Client: An arginine juts from a loop between two strands at this site on my target, a bacterial LysR family transcriptional regulator.

The target is: MTLQQLRYFLAVARALHFTKAAEAVKVAQSSLSNQIRALEAELGAELFVRARGSVLITPAGEALLPIATRMLADADVARREVADVVGVHGGLVRLGAPPSA

My starting minibinder is: PPGESPEERKRRERAERLKINLKNLGEDLEEEIKAGPSEDKLKKLKEYREQWKEILKVVEEGDIDKALKMQAKLMRKAAKLPN

Here is the predicted structure of the unmutated complex.
Amino acid sequence: MTLQQLRYFLAVARALHFTKAAEAVKVAQSSLSNQIRALEAELGAELFVRARGSVLITPAGEALLPIATRMLADADVARREVADVVGVHGGLVRLGAPPSA
Amino acid sequence: PPGESPEERKRRERAERLKINLKNLGEDLEEEIKAGPSEDKLKKLKEYREQWKEILKVVEEGDIDKALKMQAKLMRKAAKLPN
């Protein structure tokens, strides 16, 4: 399961249409659909019911929505926390040196 | 919204998704009807468009649970229709 698959899942959940979701994330519709199918296979449940391009979200998909949102937010937090540490250490030269001890 | 329970929020979100689904389905049905399908397919598409209109009425009446069931049934029928 990848963060990209979760981003694609949220895009489909918002648009409720594979072609419209694919346009929003700027990928081919077939690529988006295949990634959603791969996510469904890994999780062992359909997240959407498909009809010609339109979709209904399933109970499993509804359960995943808030979890996927939090996972993506935590991934962003992780990136920021690492960047903040690198920025602090990269900019901190000797201002915090103890006076005498 | 302030003071909204988790159950009320879930119900509202399902209603919002239902409306998006109905807009998408209506657009797809009209596009397929305009594409000049076979006589048999056209007859089915027009039948599904009438069922779609009925779902819109149920939504306007406020019976979201009924509309959700009707939409799911219609979409399953549409999914079985050959291209």
């Amino acid at each position: 399961m990848t963060l990209q698959q979760l981003r694609y899942f949220l895009a489909v959940a918002r648009a409720l249409h594979f072609t419209k979701a694919a346009e929003a994330v700027k990928v081919a519709q077939s690529s988006l659909s295949n990634q959603i199918r791969a996510l469904e296979a890994e999780l062992g449940a359909e997240l959407f019911v498909r009809a010609r391009g339109s979709v209904l979200i399933t109970p499993a998909g509804e359960a995943l929505l808030p979890i996927a949102t939090r996972m993506l937010a935590d991934a962003d937090v992780a990136r920021r926390e690492v960047a903040d540490v690198v920025g602090v250490h990269g900019g901190l030269v000797r201002l915090g040196a103890p006076p005498s001890a | 919204p302030p003071g909204e329970s988790p159950e009320e929020r879930k119900r509202r979100e399902r209603a919002e998704r239902l409306k998006i689904n109905l807009k998408n389905l209506g657009e797809d049905l009209e596009e397929e009807i305009k594409a000049g399908p076979s006589e048999d397919k056209l007859k089915k598409l027009k039948e599904y468009r009438e069922q779609w209109k009925e779902i819109l009425k149920v939504v306007e009446e406020g019976d979201i649970d009924k509309a959700l069931k009707m939409q799911a049934k219609l979409m399953r029928k549409a999914a079985k229709l050959p291209n």

How do they meet?

Consultant: That arginine, Arg52, meets binder Glu32 and the binder's tail. The binder's first helix runs past target Leu16, His17 and Lys20, while its third covers Ala51 and Ser54 through Leu56. Every structure and binding effect here is computed rather than measured.

Client: The first round tries M75S. What happens?

Consultant: Predicted affinity is far lower. Met75, in the binder's third helix, rests against target Ala51, Ser54, Val55 and Leu56. Serine only grazes this patch, probably being too short and polar to cover it. The starting design remains our template, the best so far.

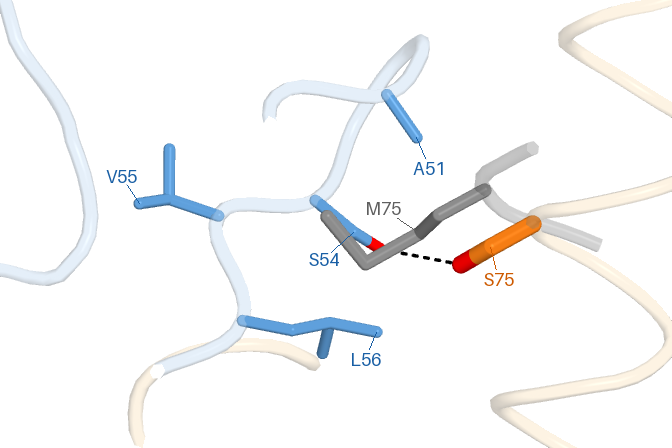
M75S beside target Ala51, Ser54, Val55 and Leu56, with the old side chain gray, the new one orange and target residues blue. Only one of the repeated predictions is pictured each time, with dashes for its possible hydrogen bonds; the text follows the consensus of the predictions, so the two can differ.

Client: And D28E, in the first helix?

Consultant: It gives much lower predicted affinity. Binder Asp28 hydrogen-bonds to target His17 and Ser54. Glutamate's extra carbon may spoil that geometry, but the variant cannot be placed reliably, so its contacts are uncertain.

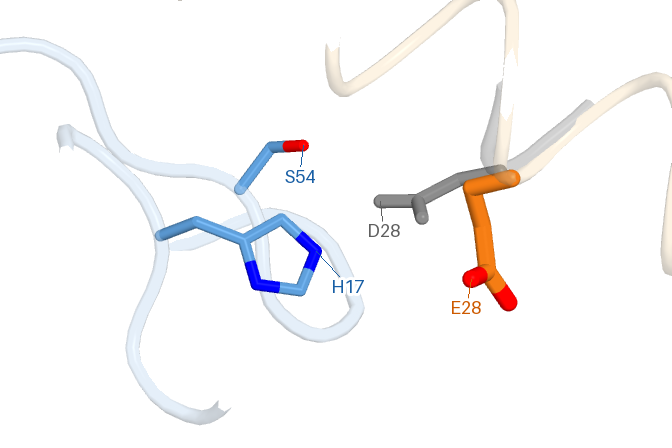
D28E laid onto the earlier design's pose, with target His17 and Ser54.

Client: What about A79L, in the third helix?

Consultant: Modelled affinity is lower. Leucine touches target Ala51 as alanine does, but hydrogen bonds from binder Asp28 to target Ser54 and binder Asn83 to target Arg52 disappear. The added bulk may nudge the interface out of place.

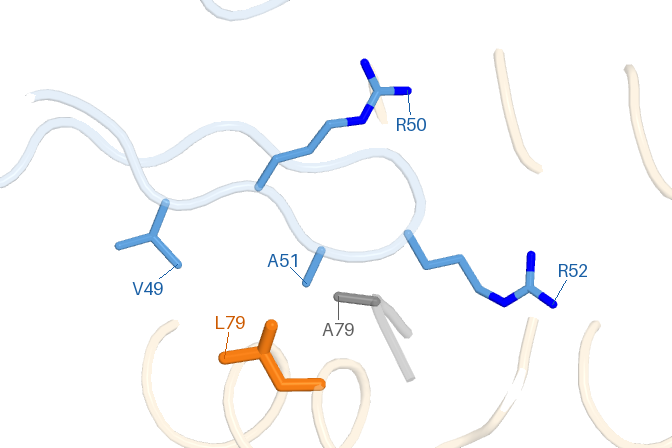
A79L with target Val49, Arg50, Ala51 and Arg52.

Client: How does N21S fare?

Consultant: Predicted affinity is higher. At this first-helix position, serine keeps asparagine's contact with target Leu16 and its hydrogen bond to the Val55 backbone. Binder Arg14 and Leu25 gain packing against target Glu62 and Ser54 respectively, and binder Arg17 trades target Ile57 for Leu65. A smaller side chain may let the helix settle better. N21S joins the template.

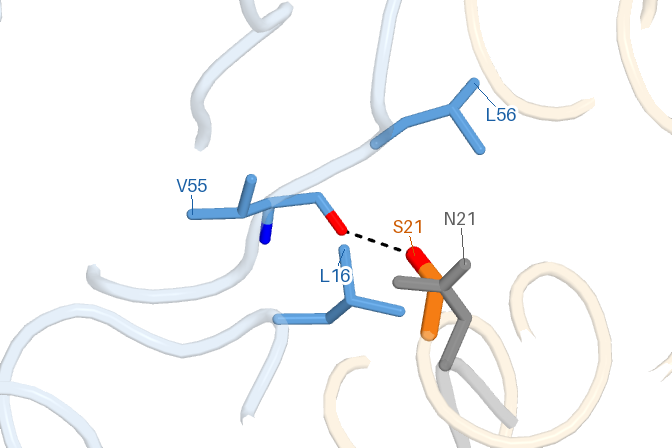
N21S with target Leu16, Val55 and Leu56.

Client: What does S21E do at that same position?

Consultant: It sharply lowers predicted affinity. Glutamate lies against target Leu16 and Leu56 but cannot reproduce serine's bond to the Val55 backbone. Placing a charge between leucines is probably costly too. Ser21 stays.

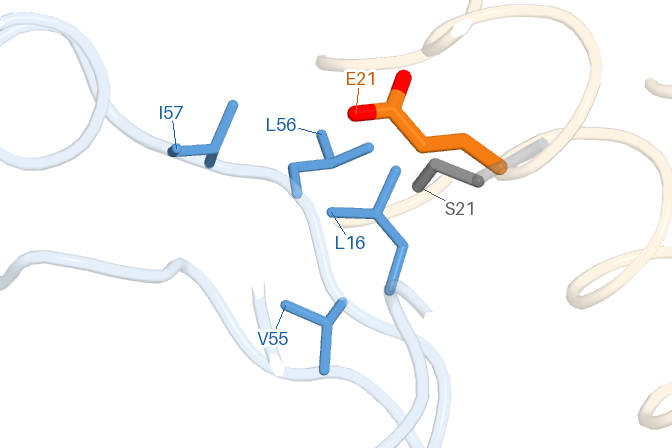
S21E with target Leu16, Val55, Leu56 and Ile57.

Client: And A78E, in the third helix?

Consultant: Computed affinity is far lower. Alanine just brushes target Ala51 and Arg52, whereas glutamate forms a salt bridge with Arg52. However, that arginine loses its hydrogen bond to the binder's Leu81 backbone, and binder Ala79 leaves target Ala51. The new charge may draw the arginine out of a better arrangement.

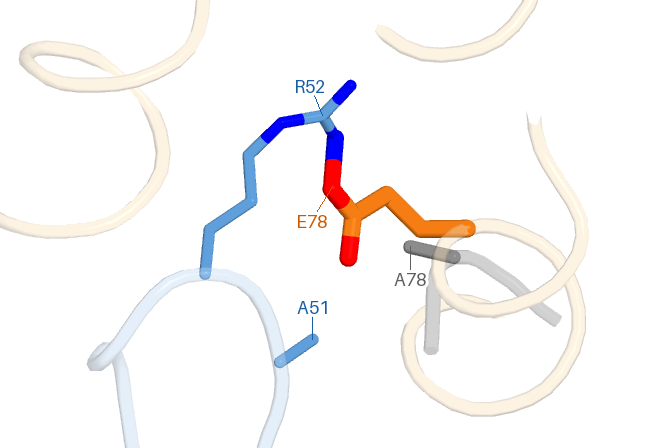
A78E with target Ala51 and Arg52.

Client: This round reverses a first-helix charge with E32K. The result?

Consultant: Much lower predicted affinity. Binder Glu32 packs against target Arg52 and forms a salt bridge with it. Lysine instead puts a positive charge beside the arginine, presumably turning attraction into repulsion.

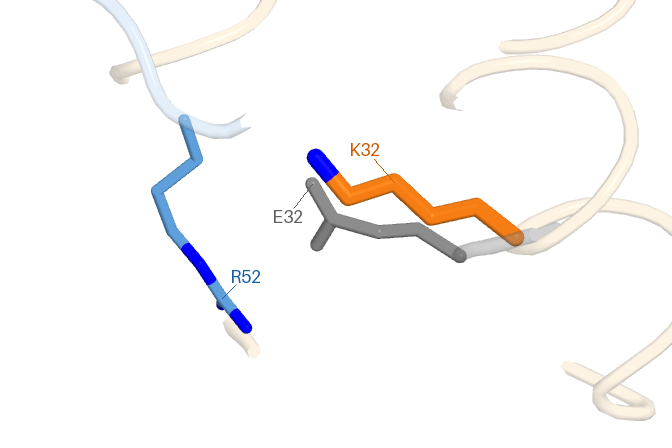
E32K with target Arg52.

Client: What about N24E, on the same helix?

Consultant: Affinity is predicted to be lower. Binder Asn24 hydrogen-bonds to target Lys20 and the backbone of Ala15 and Leu16. Glutamate gains a salt bridge with Lys20 but gives up the backbone bonds. Unlike an amide, a carboxylate cannot donate hydrogen bonds, and the charge pair apparently fails to compensate.

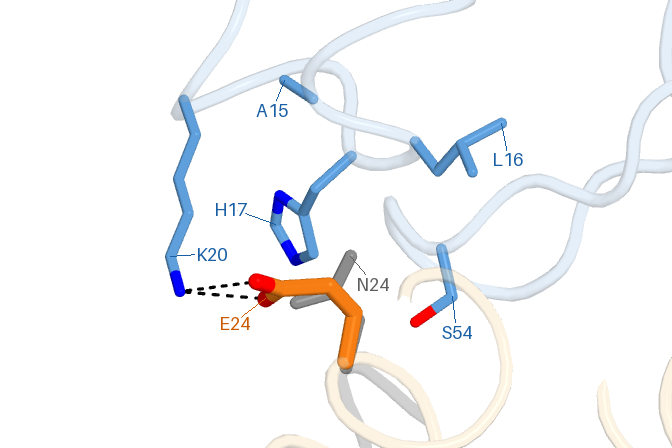
N24E with target Ala15, Leu16, His17, Lys20 and Ser54.

Client: And L81P, in the binder's tail?

Consultant: Predicted affinity ends up far lower. The backbone of binder Leu81 hydrogen-bonds to target Arg52, while proline makes no lasting contact with the target. Its ring restricts the backbone and may keep the tail from adopting the shape that bond needs.

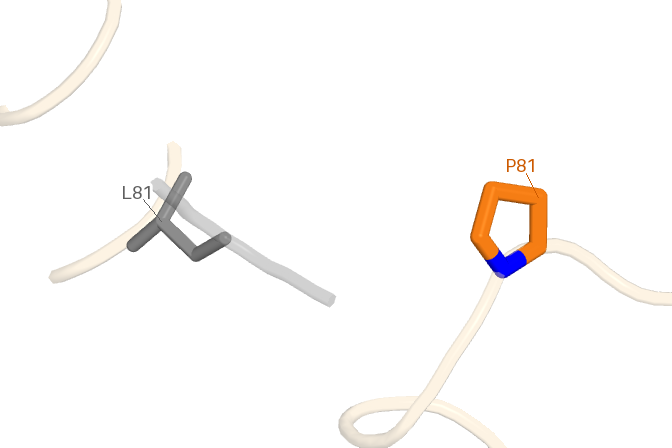
L81P with the old binder laid onto the new pose and no target residue near enough to draw.

Client: How does L25F turn out, in the first helix?

Consultant: The substitution gives higher predicted affinity. Leucine leans on target Ser54; phenylalanine keeps that contact and adds a hydrogen bond to Ser54 through its own backbone. The ring may seat the helix more favorably. The template now carries N21S+L25F.

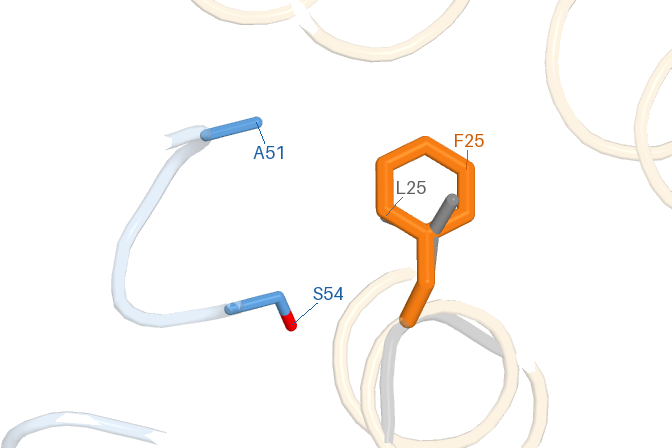
L25F with target Ala51 and Ser54.

Client: What does S21E do on this template?

Consultant: Again, predicted affinity is far lower. Glutamate exchanges the bond to the target's Val55 backbone for contacts with Leu16 and Leu56, and binder Phe25 loses its packing against target Ser54. Both attempts suggest that this spot suits a small, neutral hydrogen-bonding group.

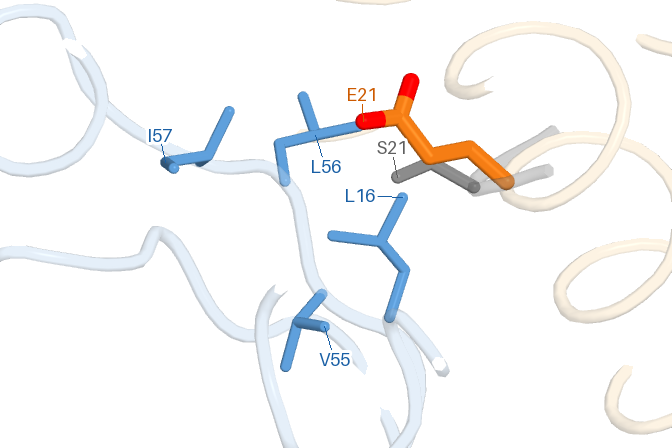
S21E with target Leu16, Val55, Leu56 and Ile57.

Client: And Q71H, in the third helix?

Consultant: Predicted affinity is about the same. Glutamine and histidine both rest on target Leu56, so either seems adequate. The template keeps Gln71.

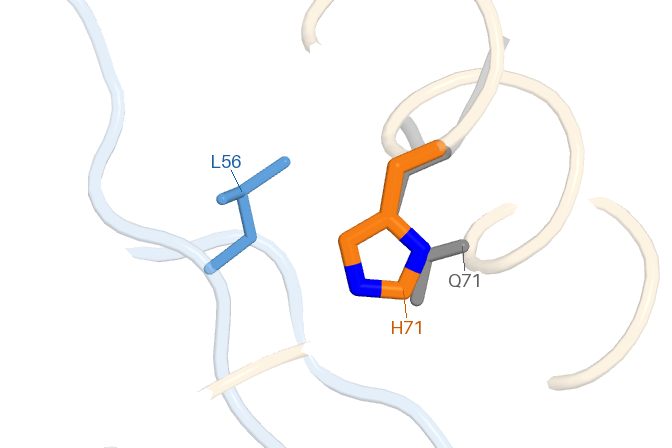
Q71H with target Leu56.

Client: What about N83E, at the tip of the tail?

Consultant: Modelled affinity hardly moves. Asparagine's hydrogen bond to target Arg52 gives way to a glancing contact from glutamate, suggesting that this bond contributes little. The substitution is not kept.

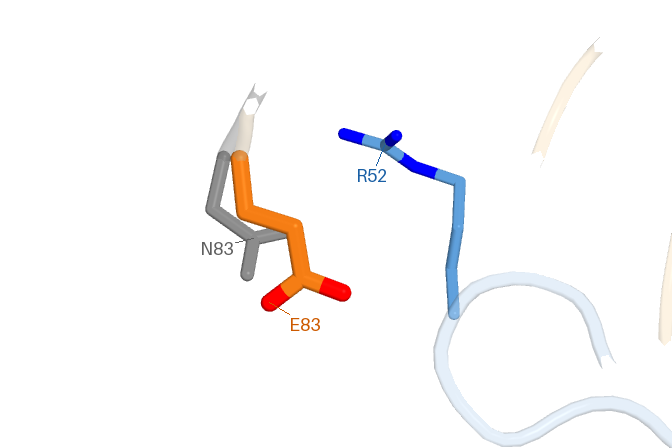
N83E with target Arg52.

Client: How does E27Q do, in the first helix?

Consultant: It leaves predicted affinity essentially unchanged. Binder Glu27 forms a salt bridge with target Lys20, which glutamine scarcely reaches. Competition from water may make that pair worth little. Glu27 stays.

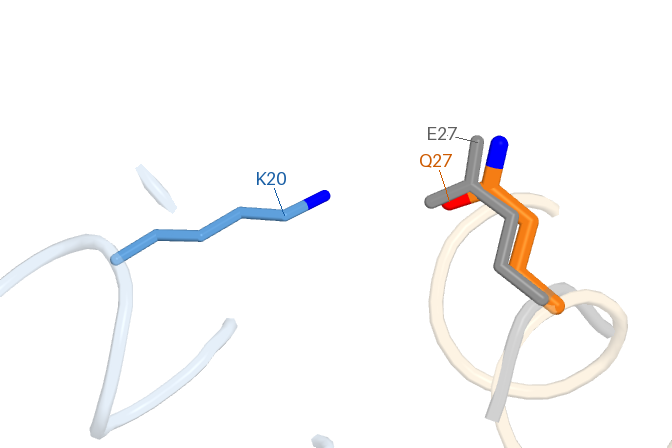
E27Q with target Lys20.

Client: And A79S?

Consultant: Computed affinity holds roughly level. Serine sits against target Ala51 just as alanine does. Given the leucine result, size seems to matter more than polarity here. The template retains alanine.

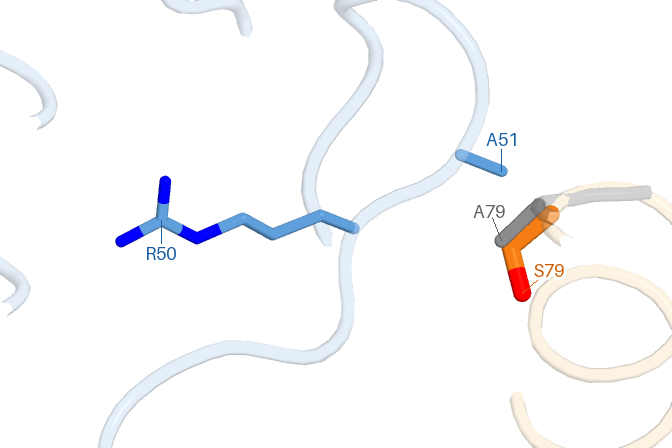
A79S with target Arg50 and Ala51.

Client: What happens with M75W?

Consultant: Predicted affinity comes out lower. In this template, binder Met75 spans target Val49 through Ala51 and Ser54 through Leu56, and tryptophan keeps all but Arg50. Binder Ser21 gains hydrogen bonding to target Ser54, but binder Asp28 loses its own, and binder Glu32 no longer packs against target Arg52. The rigid ring probably forces adjustments that flexible methionine avoids.

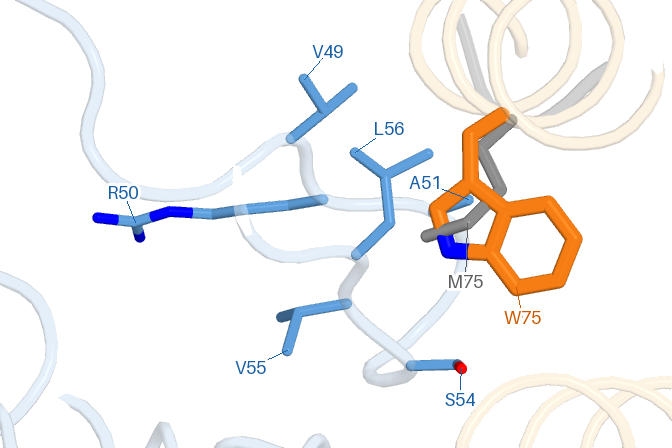
M75W with target Val49, Arg50, Ala51, Ser54, Val55 and Leu56.

Client: Which design is best overall?

Consultant: N21S+L25F, with far higher predicted affinity than the start and a confidently modelled interface.

Its sequence is: PPGESPEERKRRERAERLKISLKNFGEDLEEEIKAGPSEDKLKKLKEYREQWKEILKVVEEGDIDKALKMQAKLMRKAAKLPN

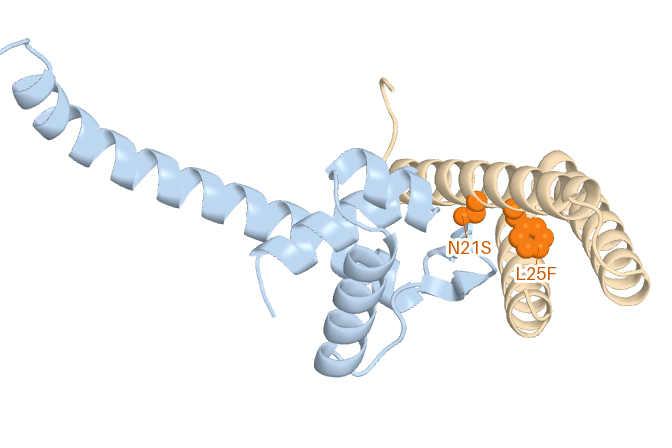
The whole final complex, with the target pale blue, the binder pale orange and the N21S+L25F side chains as orange spheres.

Client: So what does this target want from a binder?

Consultant: The predictions favor a first helix with compact hydrogen-bonding side chains: Ser21 and Asn24 for the target's backbone, and Asp28 for its His17 and Ser54, with binder Phe25 alongside. On the third helix, they favor flexible, hydrophobic methionine at 75 and small residues at 78 and 79. Target Arg52 is best served by acidic binder Glu32 and the backbone of binder Leu81. Binder positions 27, 71 and 83 tolerate the polar replacements tried.

They disfavor glutamate at binder positions 21, 24, 28 and 78, lysine at 32, serine or tryptophan at 75, leucine at 79 and proline at 81. Where a new salt bridge comes at the expense of backbone hydrogen bonding, predicted affinity is lower.